Mutating an antibody Fv against a Bacteroidota HMA domain-containing protein

The target is an HMA domain-containing protein from Bacteroidota: MQKIYFTVMIKVILYSWNEGLKKVSLTKLQIDLLGKSLKESKSNVDLLLEGNKVIFEVENPDLAKVFLHEADKLGVNCKMFVE

The starting Fv, numbered sequentially along its heavy (H:) and light (L:) chains: VH: EVQLVQSGAEVKEPGSSVKVSCKASGGTFSSENISWVRQAPGQGLEWMGVIILLVGIPNYAQKFQGRVTITADESTTTVYMELSSLRSDDTALYYCAREPWVDGDDDDDVAFFDPWGQGTLVTVSS VL: AIRMTQSPSSLSASVGDRVTITCRASQSIDNFLNWYQQKPGKAPKVLIYGASSLQSGVPSRFSGSGSGTDFTLTISRLQPEDFATYYCQQYQDRPVSFGGGTKVEIK

Predicted starting complex, target first:
């Protein structure tokens, strides 16, 4: 029996940061879990530090939850939306 | 200081599998990445994949997808690389290597391999 | 995947010579490039990271330059212990990739 599959995208939003943010570790987390390039990952950290929100679209909900949890440990205020 | 010690040399028949171990000591195991890099005789270096120990998730180079499995045992601080369906061109020295990532006031993102294990020679007979 | 082309594949040089090794990336990698030295029977050892930053304990006769796609490792005054194979490695993207190596041999 063949089913029609719809791609569900999870949005993960980094919206602010706390003093003591682990910047290098946040760069690494994007590379390791989201497959981002080093350039993009560093640029996203810079944007966050400048007061901008950073938004990721993630297909795997378990991966999005792990990312959210680990980013929070690094000093990032973040949330996720299921779409 | 971190050290990586690998299991000994192996001679394998075509079509079999090999599992190489890499024991880490002298550092924090669970927050690091351990990569596997191989070097065929007289050839250059080829990255095979990494395990992200923080979350226990491996990433593999496409060339090895489906044949390589990288796992870890936190209780023994040991990483394993298993390569299946061996063929003669898999004859190589297999290294494990660590990526040291360090947070600080500086913005230096350090993403090089240091240290390396001593290497494990795997010979696949023809 | 980003392909790294390293040249020359080998060279012969005398102690005291200035040696230049080049590495070219198939697309821009900004300054996200490492240089390694490998001696026979040993694992590689990092010399330079971030294209131009000298790793702790590495002699100042080693220097790196370049950004984007074209990179150079220079040994200003070759010493006996510098006869080895040298590799560049990009870390912009996974899979990370190495140049084919440059073997520096005694003349």
């Amino acid at each position: 029996m063949q089913k029609i599959y719809f791609t569900v995208m999870i949005k993960v939003i980094l919206y602010s940061w706390n003093e003591g943010l682990k910047k290098v570790s946040l760069t690494k987390l994007q590379i390791d879990l989201l497959g981002k390039s080093l350039k993009e990952s560093k640029s996203n950290v810079d944007l966050l530090l400048e007061g901008n929100k950073v938004i990721f679209e993630v297909e795997n909900p378990d991966l999005a939850k792990v990312f959210l949890h680990e980013a929070d440990k690094l000093g990032v205020n973040c949330k996720m939306f299921v779409e | 200081e971190v050290q990586l010690v690998q299991s000994g040399a192996e001679v394998k028949e075509p079509g079999s599998s090999v599992k190489v171990s890499c024991k880490a000591s002298g550092g924090t195991f669970s927050s690091e990445n351990i990569s596997w890099v191989r070097q065929a005789p007289g050839q250059g270096l080829e990255w095979m994949g990494v395990i992200i120990l923080l979350v226990g998730i491996p990433n593999y180079a496409q060339k090895f997808q489906g044949r390589v499995t990288i796992t870890a045992d936190e209780s023994t601080t040991t990483v394993y690389m298993e390569l299946s369906s061996l063929r003669s061109d898999d004859t190589a020295l297999y290294y494990c290597a660590r990526e040291p990532w360090v947070d600080g006031d500086d913005d230096d993102d350090v993403a090089f391999f240091d240290p390396w294990g001593q290497g494990t020679l795997v010979t696949v007979s023809s | 995947a980003i392909r790294m082309t390293q040249s020359p594949s080998s060279l012969s040089a005398s102690v005291g010579d200035r040696v230049t090794i080049t590495c070219r990336a198939s697309q821009s990698i900004d300054n996200f490039l490492n240089w390694y030295q490998q001696k026979p029977g040993k694992a590689p050892k990092v010399l330079i990271y971030g294209a131009s930053s000298l790793q702790s304990g590495v002699p100042s006769r080693f220097s790196g330059s370049g950004s984007g796609t074209d990179f150079t490792l220079t040994i200003s005054r070759l010493q006996p212990e510098d006869f080895a194979t040298y590799y560049c490695q990009q870390y912009q993207d996974r899979p990370v990739s190495f140049g084919g190596g440059t073997k520096v041999e005694i003349k």

All structures and outcomes here are computed, and no experiment backs what they say about binding.

1. The first mutant is H:D103V/L:D30E/L:R94T. In the starting baseline, H:Asp103 of CDR-H3 hydrogen-bonds to the target backbone from Lys23 to Ser25, while L:Asp30 (CDR-L1) and L:Arg94 (CDR-L3) form salt bridges with target Lys39 and Asp32, respectively. The mutant is a poorer predicted binder. Valine only grazes target Ser25 and both salt bridges vanish, so any of these polar losses could be responsible.

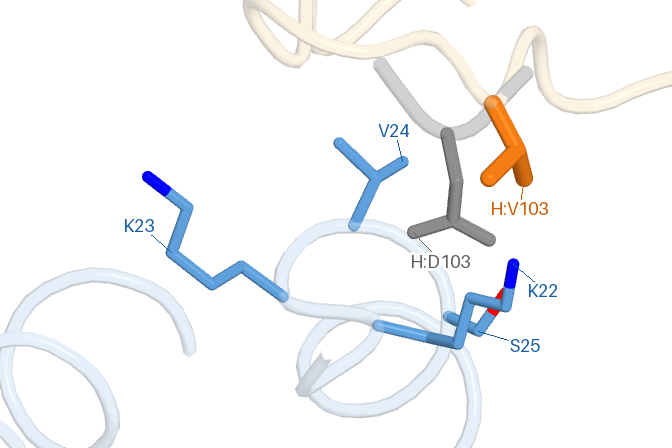
H:D103V beside target Lys22 to Ser25, with the old side chain gray, the new one orange and target residues blue. These views use one predicted model apiece and draw its polar contacts as dashes; a bond that most other predictions lack is treated as absent in the text.

2. H:S31F/H:I52R replaces a CDR-H1 serine that brushes target Lys28 and a CDR-H2 isoleucine that rests against target Asp32. The result is a far poorer predicted binder. No reliable binding arrangement emerges, so contacts cannot explain it, though the larger side chains may be hard to accommodate.

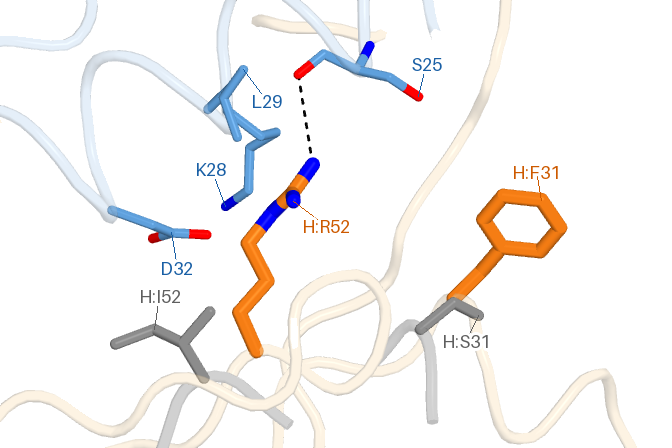
H:S31F and H:I52R with target Ser25, Lys28, Leu29 and Asp32.

3. H:I52K/H:D109M alters the same isoleucine and a CDR-H3 aspartate that touches target Thr27 and pairs with Lys42. This is a poorer predicted binder. H:Lys52 hydrogen-bonds to the backbone of target Asp32, and H:Met109 lies against target Val24, Thr27, Leu38 and Lys42. These gains apparently do not offset the losses, which include hydrogen bonds to the backbone of target Val24 and Lys39.

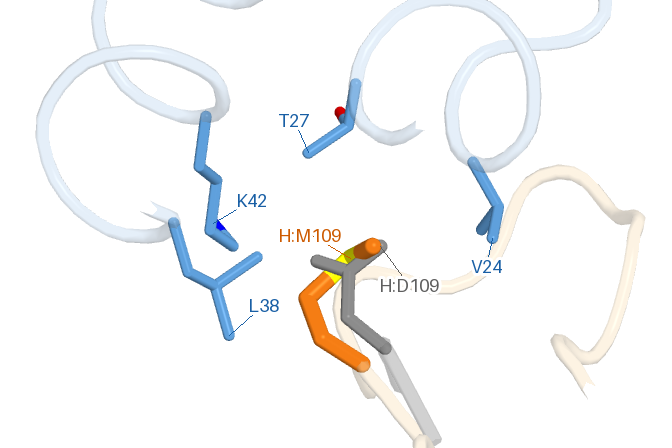
H:D109M with target Val24, Thr27, Leu38 and Lys42.

4. In H:E32F/H:W101F, the original CDR-H1 glutamate has no stable target contact, whereas the CDR-H3 tryptophan covers target Val24, Lys28 and Ile31. The pair yields a poorer predicted binder. H:Phe32 stays unengaged, and H:Phe101 meets target Ser25 and Lys28. The smaller ring may give up useful nonpolar contact, although nearby polar interactions also rearrange.

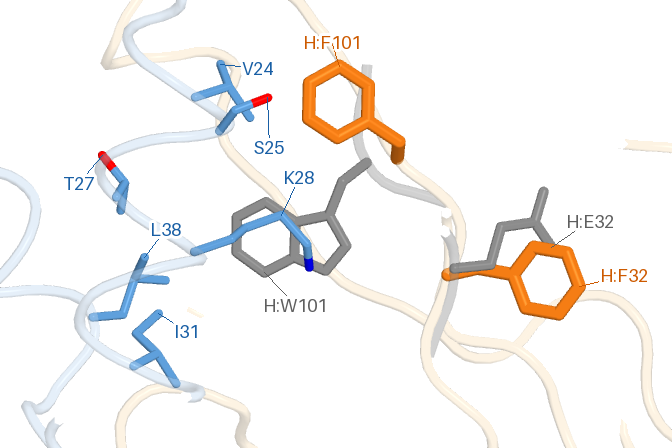
H:E32F and H:W101F with target residues including Val24, Ser25, Lys28 and Ile31.

5. H:L54K/H:V102R puts positive charges where a CDR-H2 leucine leans on target Glu70 and a CDR-H3 valine skims target Val24. Predicted binding is about the same, and the baseline stays. H:Lys54 gains a salt bridge to Glu70, while H:Arg102 remains peripheral. Losses elsewhere, including the bridge from H:Asp107 to target Lys23, may cancel the gain.

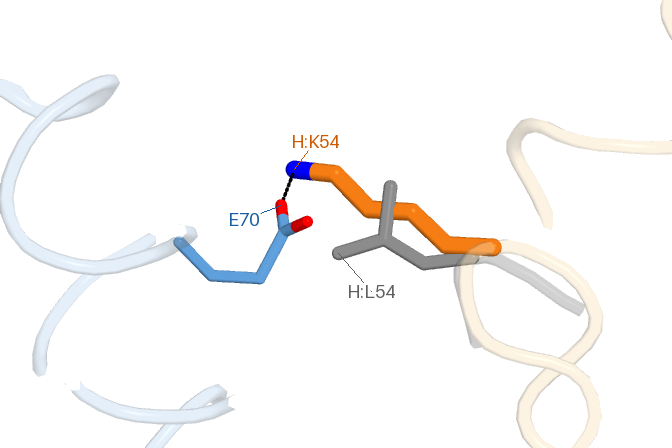
H:L54K with target Glu70.

6. Next is H:D107Q/L:Q92I. H:Asp107 pairs with target Lys23 and bonds through its backbone to Lys42, while L:Gln92 of CDR-L3 hydrogen-bonds to the backbone of target Leu38 and Lys39. The mutant is a comparable predicted binder and is not kept. H:Gln107 merely grazes target Val24, but L:Ile92 touches Lys39 and retains the bond to Leu38. That bond joins main chain to main chain, which probably explains its tolerance of a new side chain.

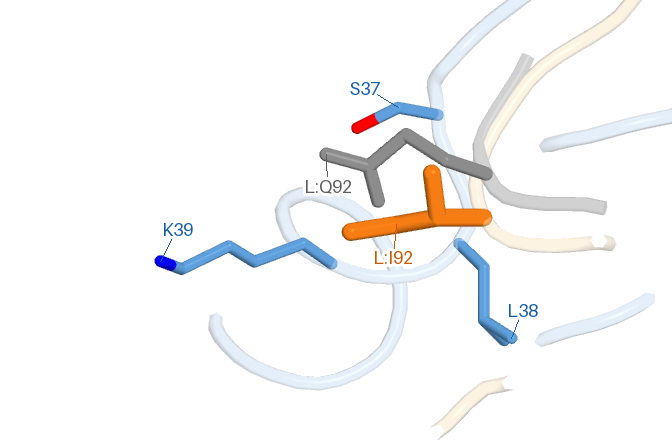
L:Q92I with target Ser37, Leu38 and Lys39.

7. H:D106Y/H:A111W/L:Q92T changes that glutamine again, along with two CDR-H3 residues lacking any lasting target contact. It is a better predicted binder and becomes the baseline. The Fv shifts, and H:Trp111 settles against target Val24, Thr27, Lys28, Ile31 and Leu38, partly taking over from H:Trp101. H:Tyr106 is unengaged, L:Thr92 keeps the backbone bond, and L:Asp93 reaches target Ser37. A large ring covering a mostly nonpolar patch is a plausible cause, though no mutation is tested alone.

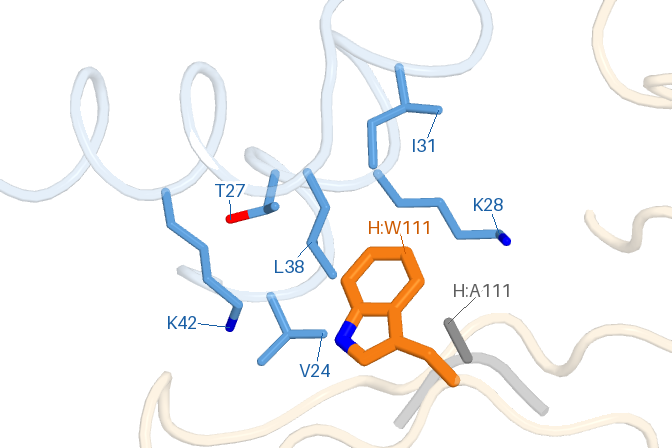
H:A111W with target Val24, Thr27, Lys28, Ile31, Leu38 and Lys42.

8. H:P100H/H:D109A replaces a CDR-H3 proline that skims target Lys28 and the aspartate that now touches target Val24 while still pairing with Lys42. A better predicted binder results, and both mutations are carried forward. H:His100 has no stable contact, and H:Ala109 rests against Lys42 without the salt bridge. Meanwhile, H:Tyr106 reaches target Val45 and hydrogen-bonds to the Lys42 backbone, suggesting a benefit from how the loop resettles.

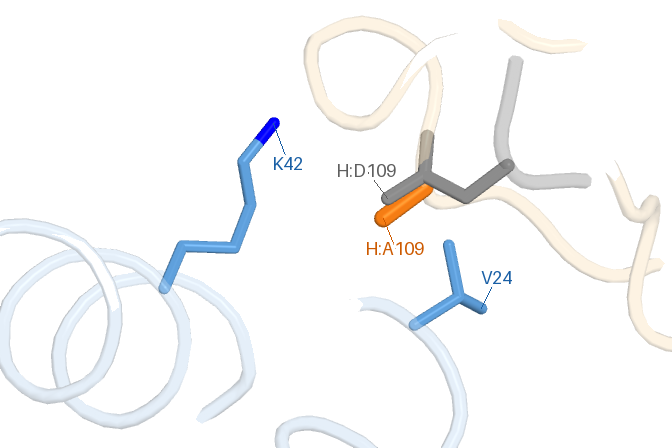
H:D109A with target Val24 and Lys42.

9. H:I52Y/H:W101Y places tyrosines at positions that contact target Asp32 and Lys28, respectively. The mutant proves a far poorer predicted binder than the baseline. Both tyrosines keep those partners, and although H:Asp107 loses its backbone bond to target Lys42, the contacts do not explain so large a drop.

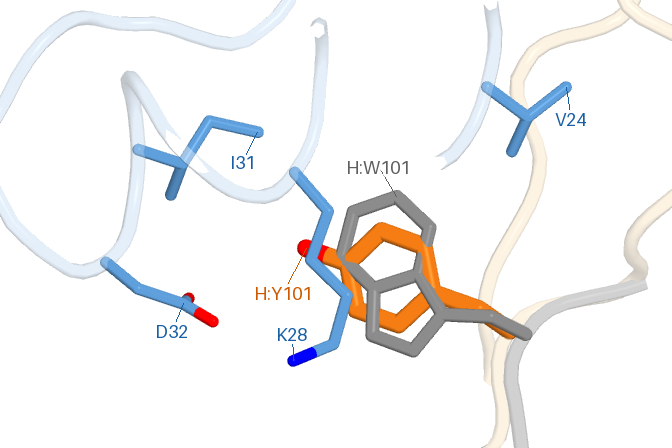
H:W101Y with target Val24, Lys28, Ile31 and Asp32.

10. H:A109K/L:Y91R swaps the alanine beside target Lys42 and a CDR-L3 tyrosine lying against target Leu38. This makes a poorer predicted binder. H:Lys109 only brushes target Val24, and L:Arg91 hardly reaches Leu38. Added positive charge may be unwelcome near this lysine-rich surface.

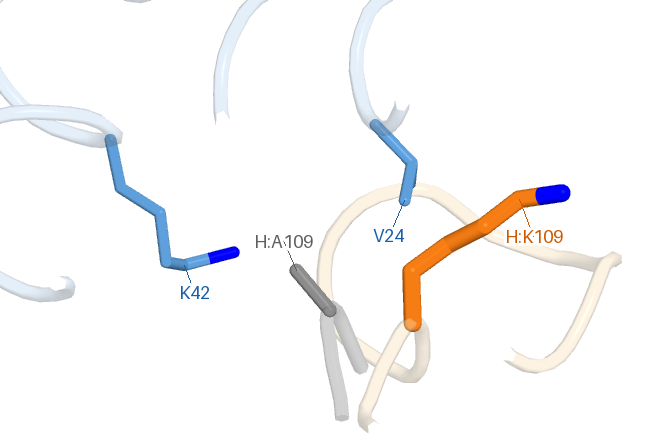
H:A109K with target Val24 and Lys42.

11. H:Y106E/L:Y91V removes two rings: H:Tyr106 lies against target Lys23, Val45 and Asp46 and bonds to the Lys42 backbone, while L:Tyr91 touches target Leu38. Predicted binding is essentially unchanged, so the baseline stands. H:Glu106 disengages and L:Val91 makes only faint contact. H:Trp101, however, spreads onto target Val24, Ile31 and Leu38, which may compensate.

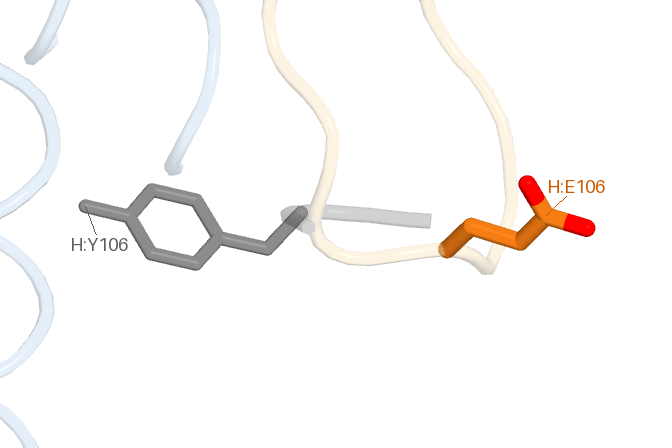
H:Y106E, with the old binder laid onto the new pose and no target residue close enough to draw.

12. H:N33K/H:Y106D changes the same heavy-chain tyrosine and a CDR-H1 asparagine that hydrogen-bonds to target Asp32. The outcome is a far poorer predicted binder. H:Asp106 disengages and H:Leu54 leaves target Glu70, although salt bridges form from H:Lys33 to Asp32 and from H:Asp108 to target Lys42. Since mutant 11 tolerates an acid at H:106, suspicion falls on the new lysine, but its effect is not isolated.

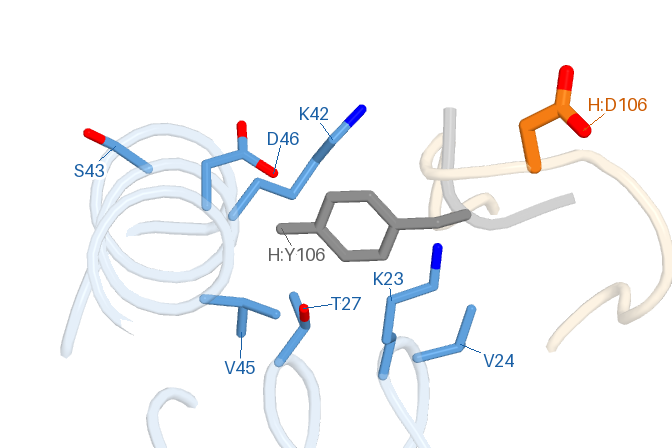
H:Y106D with target residues including Lys23, Lys42, Val45 and Asp46.

13. H:V102L/H:V110G exchanges two CDR-H3 valines, the first grazing target Val24 and the second without a stable contact. This mutant is a better predicted binder and takes over as the baseline. H:Leu102 and H:Gly110 scarcely meet the target, but H:Trp101 regains target Ile31, and H:Tyr106 adds contact with target Val24 and a bond from its own backbone to Lys42. Glycine's flexibility may help the loop seat these rings, and leucine could contribute too.

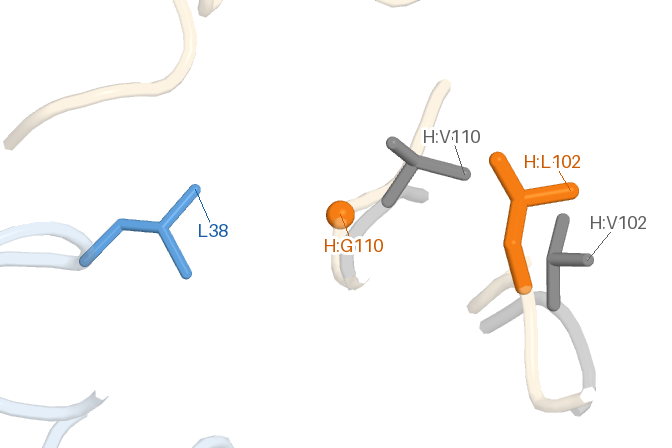
H:V102L and H:V110G with target Leu38.

14. L:D30Q/L:R94V neutralizes the residues that form salt bridges with target Lys39 and Asp32. It is a far poorer predicted binder. L:Gln30 still touches Lys39 without pairing charges, and L:Val94 loses hold of the target. Together with mutant 1, this suggests that at least one of the original side chains matters considerably.

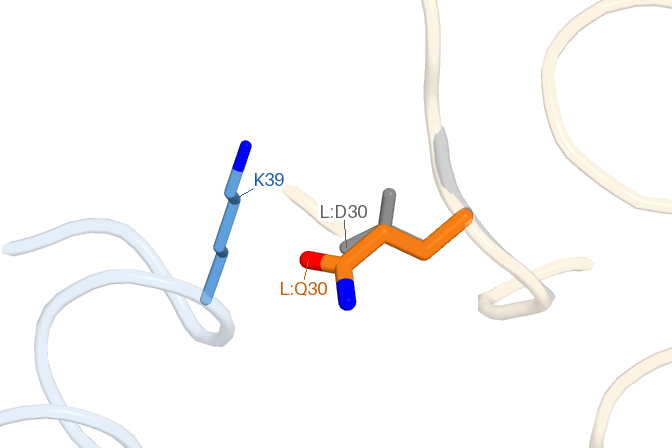
L:D30Q with target Lys39.

15. H:N33F/L:R94K alters both the asparagine that hydrogen-bonds to target Asp32 and the arginine that pairs with it. What emerges is a far poorer predicted binder. L:Lys94 preserves the salt bridge and touches target Ile31, while H:Phe33 presses against target Lys28 and Asp32 with no hydrogen bond. The carboxylate may need precisely placed donors as well as a countercharge.

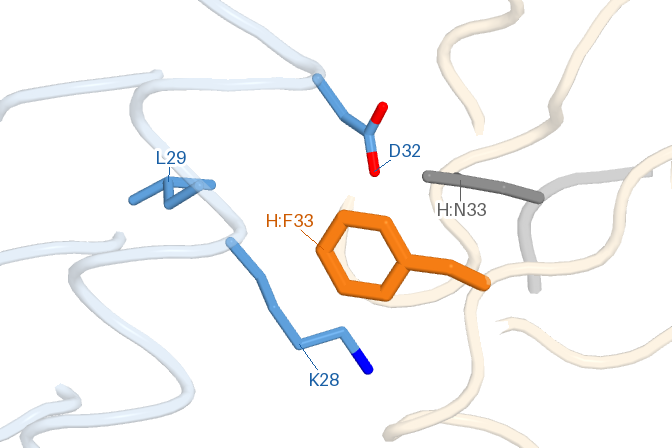
H:N33F with target Lys28, Leu29 and Asp32.

16. H:I52M/L:D30E lengthens the side chains that rest on target Asp32 and pair with target Lys39. The mutant is a far poorer predicted binder. Methionine keeps the contact and glutamate keeps the salt bridge, so the contacts offer no explanation. Exact shape or reach may matter at either position.

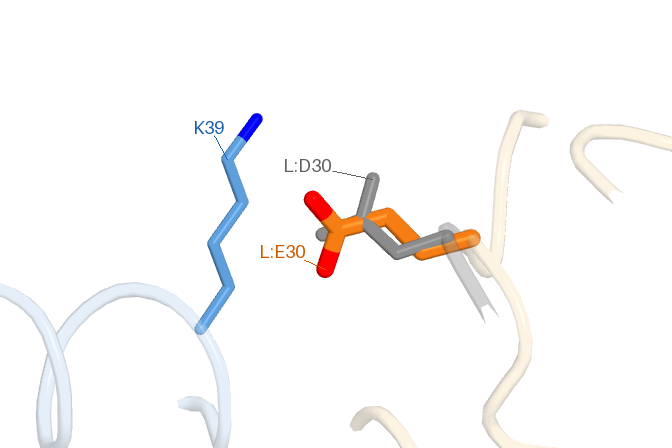
L:D30E with target Lys39.

The best design overall is mutant 13, a far better predicted binder than the starting Fv. It carries H:P100H/H:V102L/H:D106Y/H:D109A/H:V110G/H:A111W/L:Q92T.

Its sequence is: VH: EVQLVQSGAEVKEPGSSVKVSCKASGGTFSSENISWVRQAPGQGLEWMGVIILLVGIPNYAQKFQGRVTITADESTTTVYMELSSLRSDDTALYYCAREHWLDGDYDDAGWFFDPWGQGTLVTVSS VL: AIRMTQSPSSLSASVGDRVTITCRASQSIDNFLNWYQQKPGKAPKVLIYGASSLQSGVPSRFSGSGSGTDFTLTISRLQPEDFATYYCQQYTDRPVSFGGGTKVEIK

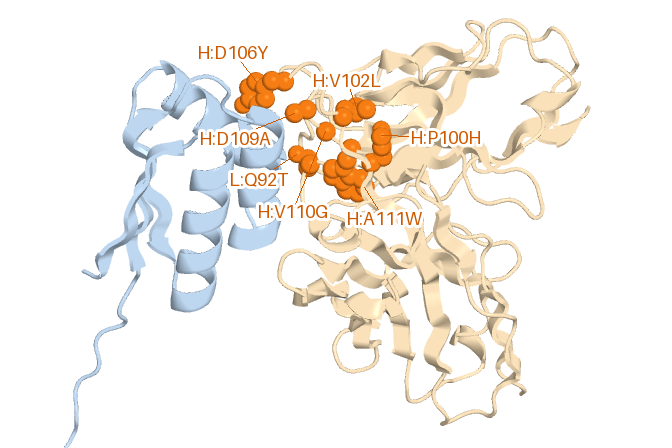
The final complex, with the target pale blue, the binder pale orange and side chains that differ from the start as orange spheres.

Against this target, the predictions favor an aromatic CDR-H3 over the nonpolar surface around Val24, Ile31, Leu38 and Val45. H:Trp101 and H:Tyr106 supply most of that contact in the best design, although the tyrosine is replaceable in one combination. H:Trp111 arrives with an improvement but is not among the final contacts. Small residues at H:109 and H:110 also accompany gains, perhaps by helping the rings settle.

Around this patch, the predictions favor the original partners: H:Asn33, H:Ile52 and L:Arg94 at target Asp32, and L:Asp30 at target Lys39. Every mutant that changes one of them fares worse, though none is changed alone. L:Phe32 and L:Tyr91 lay rings against target Leu38, while H:Leu54 and H:Val55 touch target Glu70 and Leu33. Position L:92 bonds through its backbone and accepts glutamine, isoleucine or threonine.

With the caveat that mutations always come in groups, the predictions argue against smaller rings at H:101, long side chains at H:109 and even conservative swaps facing target Asp32 or Lys39. Gaining or preserving a salt bridge does not by itself ensure a better predicted binder.